The target is a DUF1722 domain-containing protein from Paenibacillus aquistagni, possibly just one domain of it. The binder is a nanobody (VHH) of 125 residues.

Target sequence: MEQKHPSMTNSLKSVRYEAERQWALRKYDIMARGYQFYKEVSQCFREASTITNYAMIIERLNEISSEEPYSAAGLRTSIEHMWGYINKKATSAERQHMKMLWQQWQEELSRHPASTGWSITELPSSAAALLDYIKTLSDVYQITYLQNSFKASFCALN

Starting nanobody sequence: QVQLVESGGGSVQAGGSLRLSCAASGSVSRIAVLGWFRQAPGKEREGVAALNMSSGVAYYADSVKGRFTVSLDNAKNTVYLQMNSLKPEDTALYYCAAFTFIKGPSGTYGIEEYWGQGTQVTVSA

Here is the predicted structure of the unmutated complex.
């Protein structure tokens, strides 16, 4: 869009801030449902310029969370991104443990139809263990972005 | 499909109040955001308020914040705009609009907009 950015009113800034706040908290949960949803919301932010636009982003986040189950592909991508915050800080033993949990999940997945989706309470136990380990290490390494994400998202792990 | 019918417009002196209604019918459960808009003669249409239907949270333009309030009657599928402390500059044709999600081209989502016919609000000095 070649539209000139409008002057931001206090009301517009407030709704934009709220949408951005919710996105930051929910990004990896949304990604875990499908990378296409992450890309969709990112594009919505690039195009948003009005109070209605930002209100619609908030509603889209809610709609995705209520209607779209987690997917194997989405979880893979989301876990890889979240692990990226931890990987360089992790010890060799922690990286090895993560690799073992990852392998266990891939093995479980090979025995299961790949395209079925899950709610958080229906996650294979191996996928839940991966997420729980990342959550635990986010506390160990004080990675605030991930800590906040787990408080707001993946709620059955809390 | 969503149909919207506004009502409640009229003439009032400055400082007065009006309550607009937006009655929704059709596929009302698909409405993500219901917005109030207004257009004065010779001016661009502007957003006045937006209501997130899932949370019930409303957002307001700075020009009306503190004076206008949105509320929802789920039983009647009707959204209200309570307009208090009206000023001559609030004179406009007021519209409600419903925004829904649909699957867009190339795998992105799209937005469908449904508009009411408008209701006139005239505020005398």
């Amino acid at each position: 869009m070649e539209q000139k950015h409008p002057s931001m009113t206090n009301s517009l800034k407030s709704v934009r801030y709220e949408a951005e706040r919710q996105w930051a908290l929910r990004k990896y949960d949304i990604m875990a449902r499908g990378y296409q949803f992450y890309k969709e919301v990112s594009q919505c932010f690039r195009e948003a310029s009005t109070i209605t636009n930002y209100a619609m982003i908030i509603e889209r986040l809610n709609e995705i969370s209520s209607e779209e189950p987690y997917s194997a592909a989405g979880l893979r991508t989301s876990i890889e991104h979240m692990w990226g915050y931890i990987n360089k800080k992790a010890t060799s033993a922690e990286r090895q443990h993560m690799k073992m949990l990852w392998q266990q999940w891939q093995e479980e997945l090979s025995r299961h139809p790949a395209s079925t989706g899950w709610s958080i309470t229906e996650l294979p136990s191996s996928a839940a263990a991966l997420l729980d380990y990342i959550k635990t290490l986010s506390d160990v390494y004080q990675i605030t972005y991930l800590q906040n994400s787990f408080k707001a998202s993946f709620c059955a792990l809390n | 499909q969503v149909q919207l019918v506004e009502s409640g417009g009229g003439s009032v002196q400055a400082g007065g109040s009006l309550r607009l209604s937006c009655a929704a019918s059709g596929s009302v459960s698909r409405i993500a955001v219901l917005g109030w808009f207004r257009q004065a003669p010779g001016k661009e249409r502007e957003g006045v308020a937006a209501l997130n239907m899932s949370s019930g949270v409303a957002y307001y333009a700075d020009s009306v914040k503190g004076r206008f309030t949105v509320s929802l009657d789920n039983a009647k599928n009707t959204v209200y705009l309570q307009m208090n402390s009206l000023k001559p500059e609030d004179t406009a044709l007021y519209y409600c609009a419903a925004f829904t999600f649909i699957k867009g081209p190339s795998g992105t989502y799209g937005i469908e907009e449904y508009w009411g016919q408008g209701t006139q609000v005239t505020v005398s000095a």

The site is mostly helical. It combines nonpolar target residues, such as Val15, Ala55 and Met56, with polar and charged ones, such as Ser11, Glu40, Glu59 and Arg60. Numbering is sequential along each chain, with no antibody scheme.

All structures here come from modelling, and their effects on binding are computed, not measured. Each variant is made from and compared with the reference, the best design up to that point. Replacements are always in the binder.

## Variant 1: position 32

Binder Ala32, in CDR1, rests against target Met56 and Glu59. Does p.Ala32Tyr hurt or help binding?

Prediction: It hurts greatly. The model finds no reliable way to dock the variant. Alanine has only a methyl side chain, and a tyrosine ring probably needs more room than this spot offers.

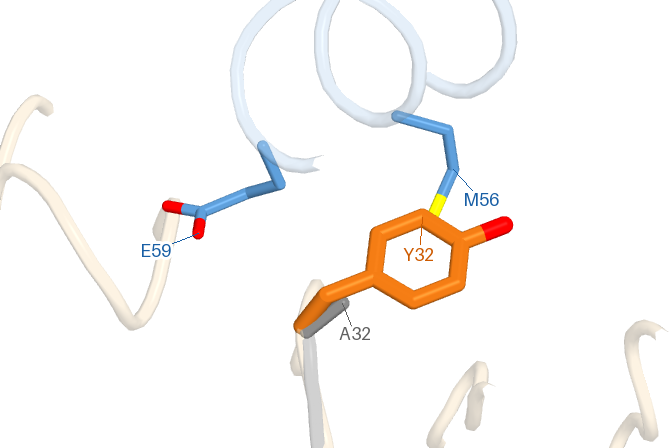
The p.Ala32Tyr replacement is overlaid on the reference pose near target Met56 and Glu59, with the old side chain gray, the new one orange and target residues blue. The close-ups each come from a single predicted structure, whose polar contacts are dashed; the discussion ignores those that don't recur across predictions.

## Variant 2: position 33

Binder Val33, also in CDR1, touches target Ala55 and Met56. Would p.Val33Tyr make the nanobody bind any differently?

Prediction: Yes, far more weakly. No dependable pose emerges. Compact valine suits this nonpolar patch, whereas tyrosine may hold the loop away from the helix.

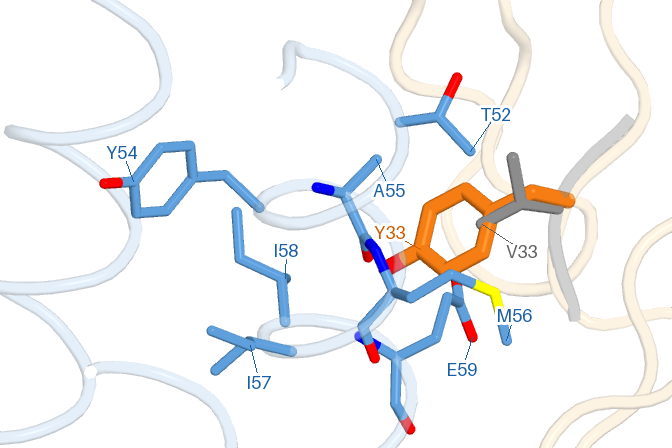
The p.Val33Tyr replacement is overlaid on the reference pose near target Thr52, Ala55, Met56 and Glu59.

## Variant 3: positions 30 and 54

Binder Arg30, in CDR1, has no lasting target contact. Binder Ser54, in CDR2, hydrogen-bonds to target Glu59 and Asn62, with a backbone bond to Glu59 as well. Does p.Arg30Thr with p.Ser54Lys compromise recognition?

Prediction: Yes, recognition is compromised. Thr30 still makes no steady contact, and Lys54 merely leans on target Glu59, without a salt bridge. The pose shifts: binder Tyr59 reaches target Ile58, but binder Met53 loses its backbone bond to Glu59, among other losses. Giving up serine's hydrogen bonds is the likelier cause, though neither replacement is tested alone.

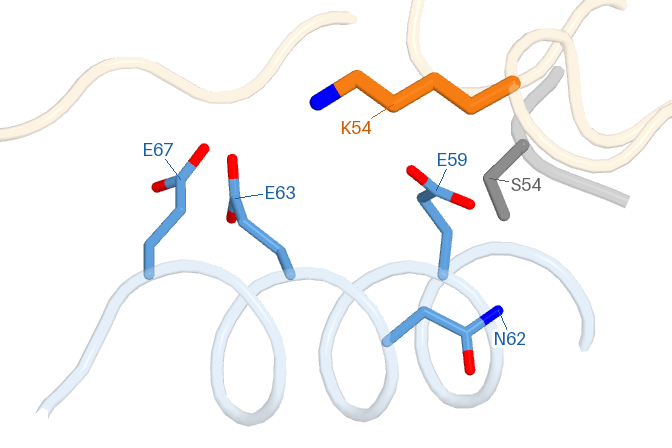
The p.Ser54Lys replacement is shown with target Glu59, Asn62, Glu63 and Glu67.

## Variant 4: position 101

Binder Phe101, in CDR3, lies across target Met56, Glu59, Arg60 and Glu63. Is binding gained or reduced with p.Phe101Thr?

Prediction: Greatly reduced. The model cannot place the binder with confidence. A broad ring can cover methionine and the aliphatic stems of charged residues, which small, polar threonine probably cannot.

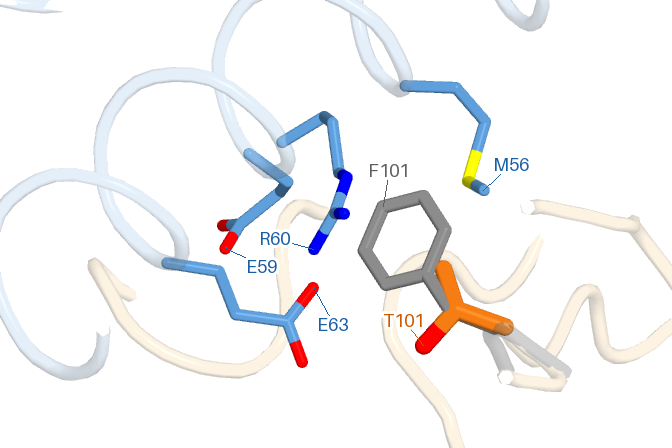
The p.Phe101Thr replacement is shown with target Met56, Glu59, Arg60 and Glu63.

## Variant 5: position 101

Valine resembles threonine in shape but is nonpolar. Does p.Phe101Val, at the same contact with target Met56, Glu59, Arg60 and Glu63, hurt binding?

Prediction: Yes, severely. The pose is again uncertain. Nonpolar character alone seems insufficient, which points to the size and shape of the ring.

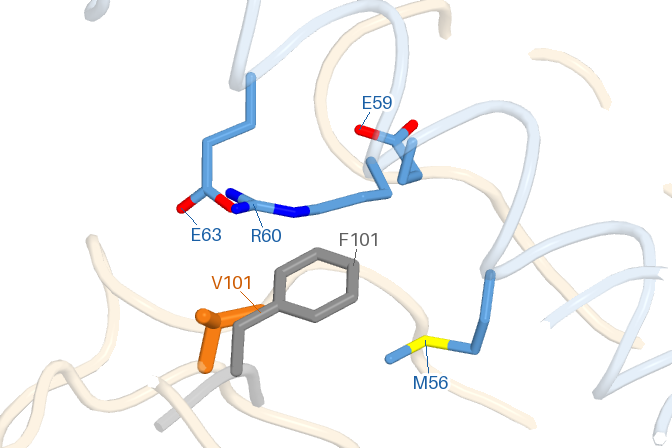
The p.Phe101Val replacement is overlaid on the reference pose near target Met56, Glu59, Arg60 and Glu63.

## Variant 6: position 54

Binder Ser54 hydrogen-bonds to target Glu59 and Asn62. In the model, does p.Ser54Thr, which keeps a hydroxyl, tighten or loosen the complex?

Prediction: It loosens the complex greatly. No convincing arrangement is found. Threonine's extra methyl may crowd the site or turn the hydroxyl away from its partners, so even a conservative replacement can be costly.

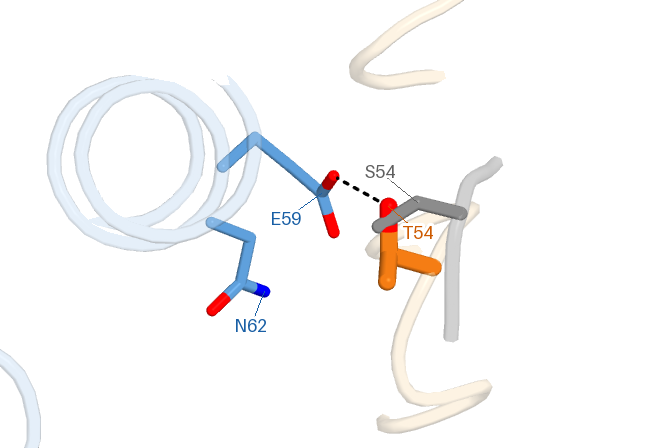
The p.Ser54Thr replacement is shown with target Glu59 and Asn62.

## Variant 7: positions 32 and 109

Binder Ala32 touches target Met56 and Glu59, while binder Tyr109, in CDR3, touches target Glu40 and Cys44. Does p.Ala32Leu with p.Tyr109Gly help or hurt?

Prediction: It hurts. Leu32 keeps alanine's partners and adds target Glu63, while Gly109 has no steady contact. Binder Phe101 leaves target Met56, Glu59 and Glu63 for Glu40. Binder Phe37 and Thr108 gain contact with target Thr52 and Gln36, respectively. Leucine may displace the Phe101 ring, or glycine may slacken its loop; this pair cannot separate the explanations.

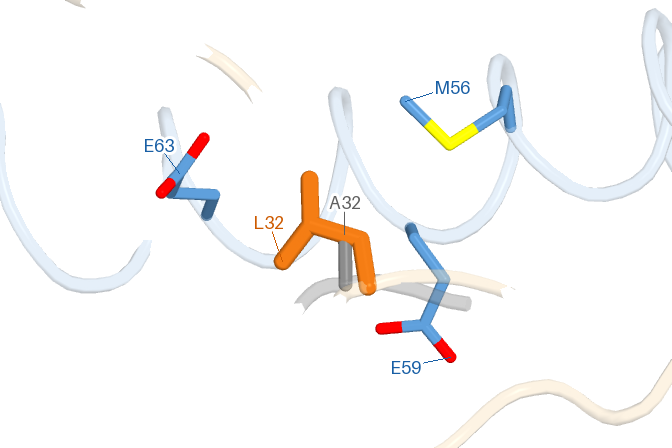
The p.Ala32Leu replacement is shown with target Met56, Glu59 and Glu63.

## Variant 8: positions 32 and 52

Binder Ala32 meets target Met56 and Glu59, and binder Asn52, in CDR2, meets target Ala55 and Glu59. Would p.Ala32Leu with p.Asn52Arg change binding?

Prediction: Yes, it is far weaker. The variant has no trustworthy pose. Arginine could in principle pair with glutamate, but enlarging both residues beside target Glu59 may overcrowd it. Their separate effects are unknown.

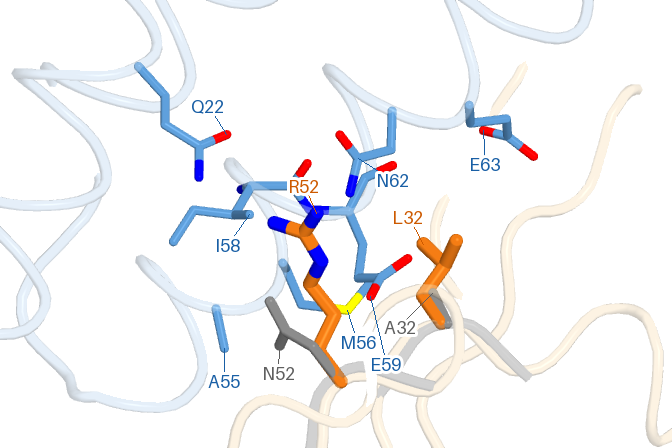
The p.Asn52Arg and p.Ala32Leu replacements are overlaid on the reference pose near target Ala55, Met56, Ile58 and Glu59.

## Variant 9: position 59

Binder Tyr59, in CDR2, sits against target Val15 and Ala55. Does p.Tyr59Val compromise recognition?

Prediction: Yes, severely. The model does not settle on a pose. Valine is suitably nonpolar but may be too short to fill the space between these target residues.

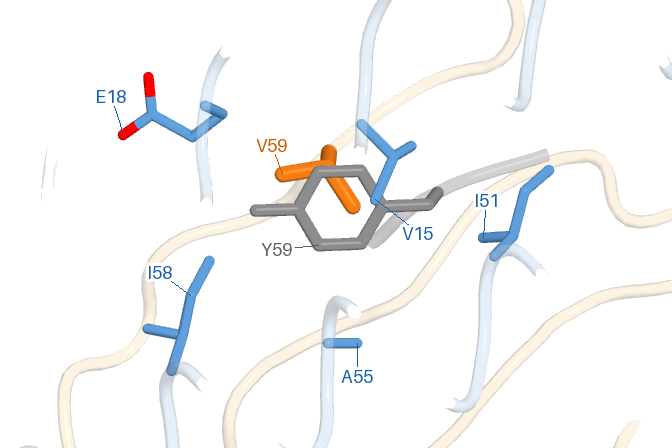
The p.Tyr59Val replacement is shown with target Val15, Glu18, Ile51, Ala55 and Ile58.

## Variant 10: positions 32 and 50

Binder Ala32 contacts target Met56 and Glu59, while binder Ala50, in CDR2, only grazes target Ile51, Thr52 and Ala55. Is binding gained or reduced with p.Ala32Thr and p.Ala50Thr?

Prediction: Sharply reduced. Docking is unreliable. Added bulk at 32 or a hydroxyl in the largely nonpolar surroundings of 50 could be responsible.

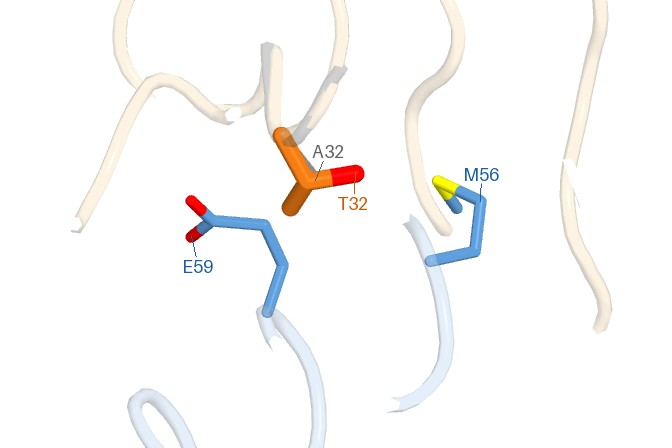
The p.Ala32Thr replacement is overlaid on the reference pose near target Met56 and Glu59.

## Variant 11: positions 52 and 59

Binder Asn52 touches target Ala55 and Glu59, and binder Tyr59 touches target Val15 and Ala55. Does p.Asn52Leu with p.Tyr59Phe hurt binding?

Prediction: No, it helps. Leu52 retains asparagine's partners and adds target Ile58, while Phe59 lies against target Val15 and Glu18. Better nonpolar packing plausibly outweighs the loss of binder Met53's backbone bond to target Glu59, though the credit belongs to the pair. Both replacements enter the reference.

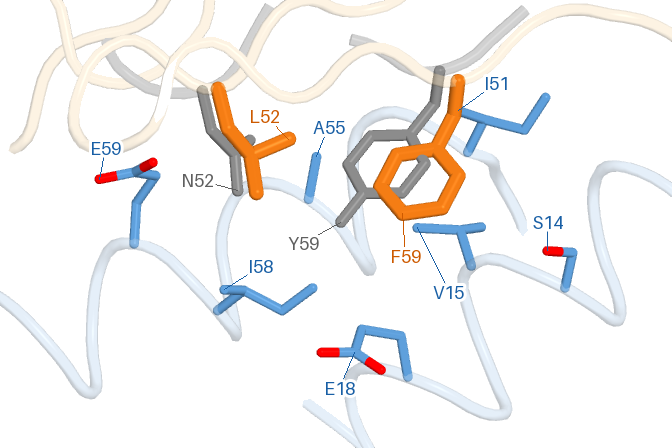
The p.Tyr59Phe and p.Asn52Leu replacements are shown with target Val15, Glu18, Ala55, Ile58 and Glu59.

## Variant 12: positions 59 and 101

Binder Phe59 contacts target Val15 and Glu18, and binder Phe101 covers target Met56, Glu59, Arg60 and Glu63. In the model, does p.Phe59Leu with p.Phe101Leu tighten or loosen the complex?

Prediction: It loosens the complex greatly. Leu59 touches target Asn10 and Val15, and Leu101 keeps all the ring's partners, so the contacts alone hardly explain the drop. Variants 4 and 5 cast suspicion on losing the ring at 101, but Leu59 may contribute.

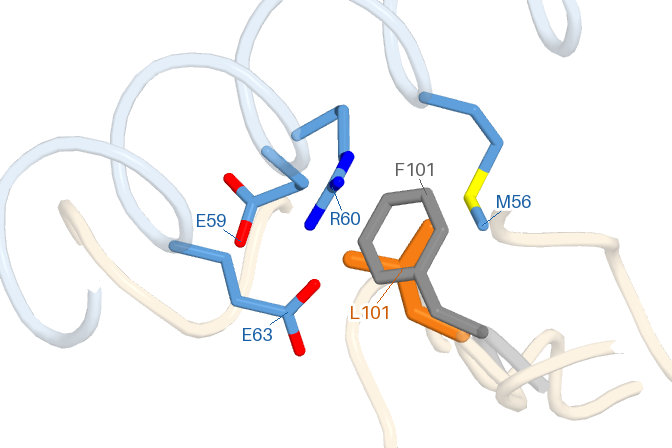
The p.Phe101Leu replacement is shown with target Met56, Glu59, Arg60 and Glu63.

## Variant 13: positions 50 and 59

Binder Ala50 brushes target Ile51 and Ala55, and binder Phe59 rests on target Val15 and Glu18. Does p.Ala50Val with p.Phe59Ile hurt or help?

Prediction: It helps. Val50 makes only light contact with target Ile51, Thr52 and Ala55. Ile59 keeps target Val15 and exchanges Glu18 for nonpolar Ile51. A ring is therefore dispensable at 59 in this setting. Isoleucine, longer than the valine of variant 9, may fill the patch jointly with Val50. Both replacements are carried forward.

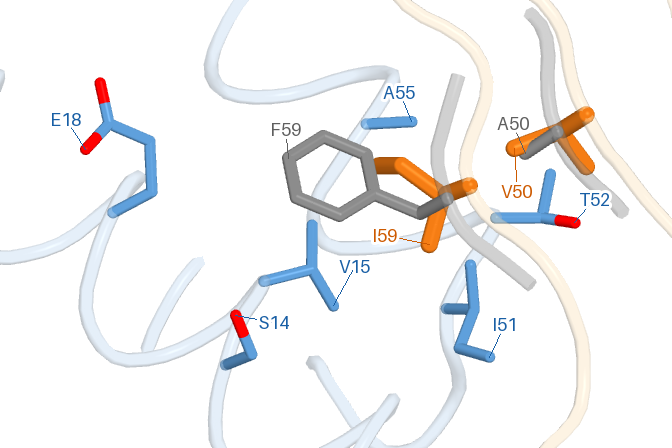
The p.Phe59Ile and p.Ala50Val replacements are shown with target Val15, Glu18, Ile51, Thr52 and Ala55.

## Variant 14: positions 100 and 109

Binder Thr100, in CDR3, skims target Met56, and binder Tyr109 now touches target Glu40, Cys44 and Arg60. Would p.Thr100Val with p.Tyr109Phe make the nanobody bind any differently?

Prediction: No, essentially no differently. Both new residues keep the old contacts, suggesting that neither hydroxyl contributes much. The reference stays as it is.

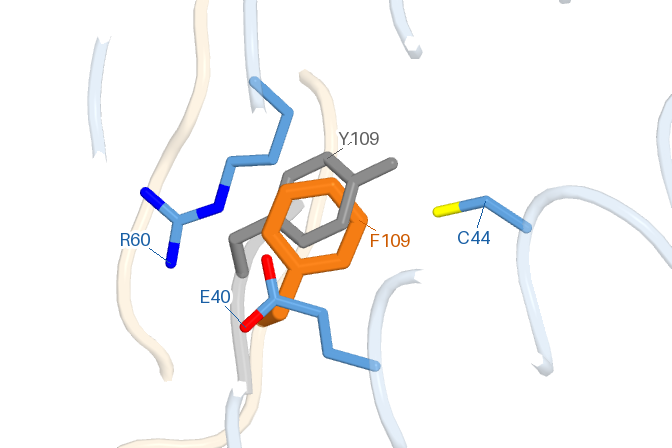
The p.Tyr109Phe replacement is shown with target Glu40, Cys44 and Arg60.

## Variant 15: positions 33 and 101

Binder Val33 touches target Ala55 and Met56, and binder Phe101 spans target Met56, Glu59, Arg60 and Glu63. Does p.Val33Leu with p.Phe101Tyr compromise recognition?

Prediction: Yes, severely. Leu33 adds target Thr52, and Tyr101 hydrogen-bonds to the backbone of target Met56 but loses Glu59. The pose shifts, and binder Asp62 no longer rests against target Asn10. Either enlargement could push the binder out of position, at a cost the new bond does not appear to repay.

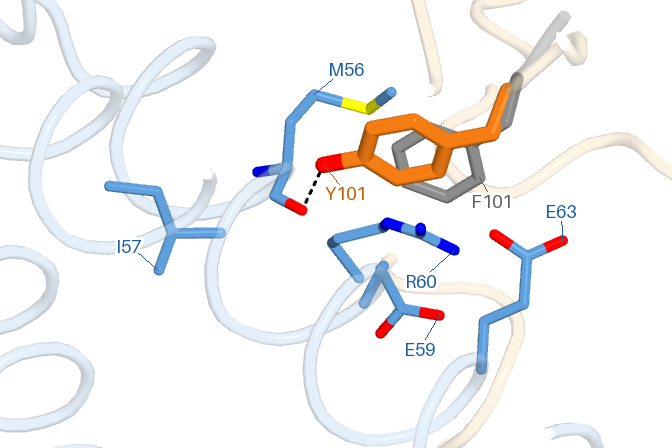
The p.Phe101Tyr replacement is shown with target Met56, Ile57, Glu59, Arg60 and Glu63.

## Variant 16: position 109

Binder Tyr109 lies against target Glu40, Cys44 and Arg60. Is binding gained or reduced with p.Tyr109Ser?

Prediction: Gained. Ser109 gives up target Cys44 but hydrogen-bonds to Glu40 through its backbone, and both touches and hydrogen-bonds to Arg60. Binder Thr108 also settles against target Glu40. Serine probably lets the loop approach these charged residues while supplying a hydroxyl that glycine lacks. This variant becomes the reference.

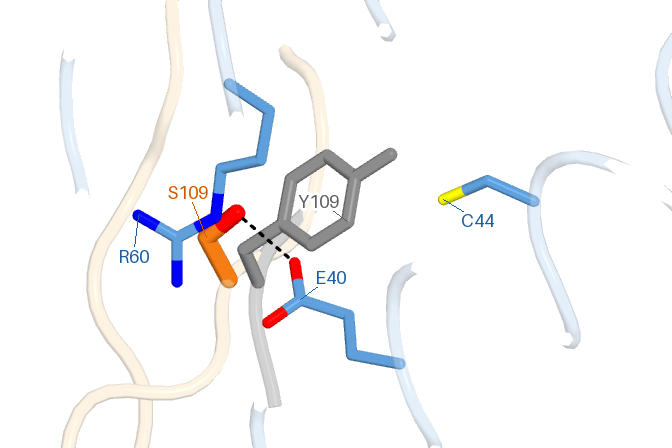
The p.Tyr109Ser replacement is shown with target Glu40, Cys44 and Arg60.

## The resulting design

The best design carries p.Ala50Val, p.Asn52Leu, p.Tyr59Ile (by way of phenylalanine) and p.Tyr109Ser. It is predicted to bind far better than the start, with a confidently modelled interface.

Final nanobody sequence: QVQLVESGGGSVQAGGSLRLSCAASGSVSRIAVLGWFRQAPGKEREGVAVLLMSSGVAIYADSVKGRFTVSLDNAKNTVYLQMNSLKPEDTALYYCAAFTFIKGPSGTSGIEEYWGQGTQVTVSA

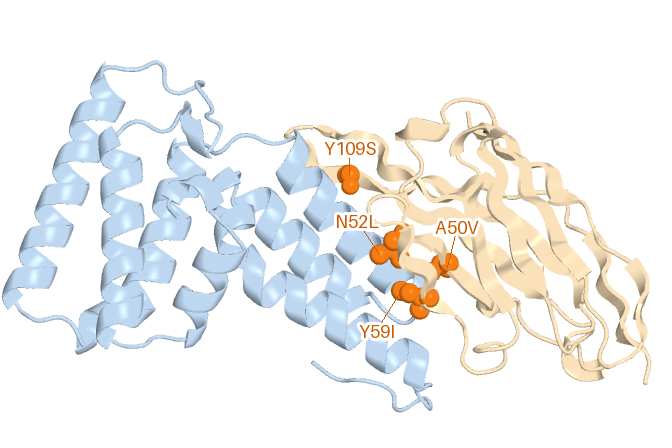
The whole final complex is shown with the target pale blue, the binder pale orange and side chains that differ from the start as orange spheres.

## What this target wants

The predictions favor a close nonpolar fit around target Met56, with binder Ala32 and Val33 kept small and Phe101 kept as an unsubstituted ring. Binder Phe99 and Ile111 also cover Met56 but are not varied. Toward target Val15, Ile51, Ala55 and Ile58, the favored set is binder Val50, Leu52 and Ile59, each introduced as part of a pair.

At polar spots, the predictions favor serine: binder Ser54 for target Glu59 and Asn62, and binder Ser109 for target Glu40 and Arg60. Other modelled links go untested. Binder Tyr60, Asp62 and Lys65 hydrogen-bond to target Ser11, and binder Lys103 forms salt bridges with target Glu67 and Glu68. The backbones of binder Ser106 and Gly107 bond to target Gln36 and Arg60, respectively.

The predictions argue against enlarging binder positions 32 or 33, replacing Ser54 or Phe101, or shortening 59 to valine on its own. They also give no support to adding a positive charge simply because target Glu59 is nearby.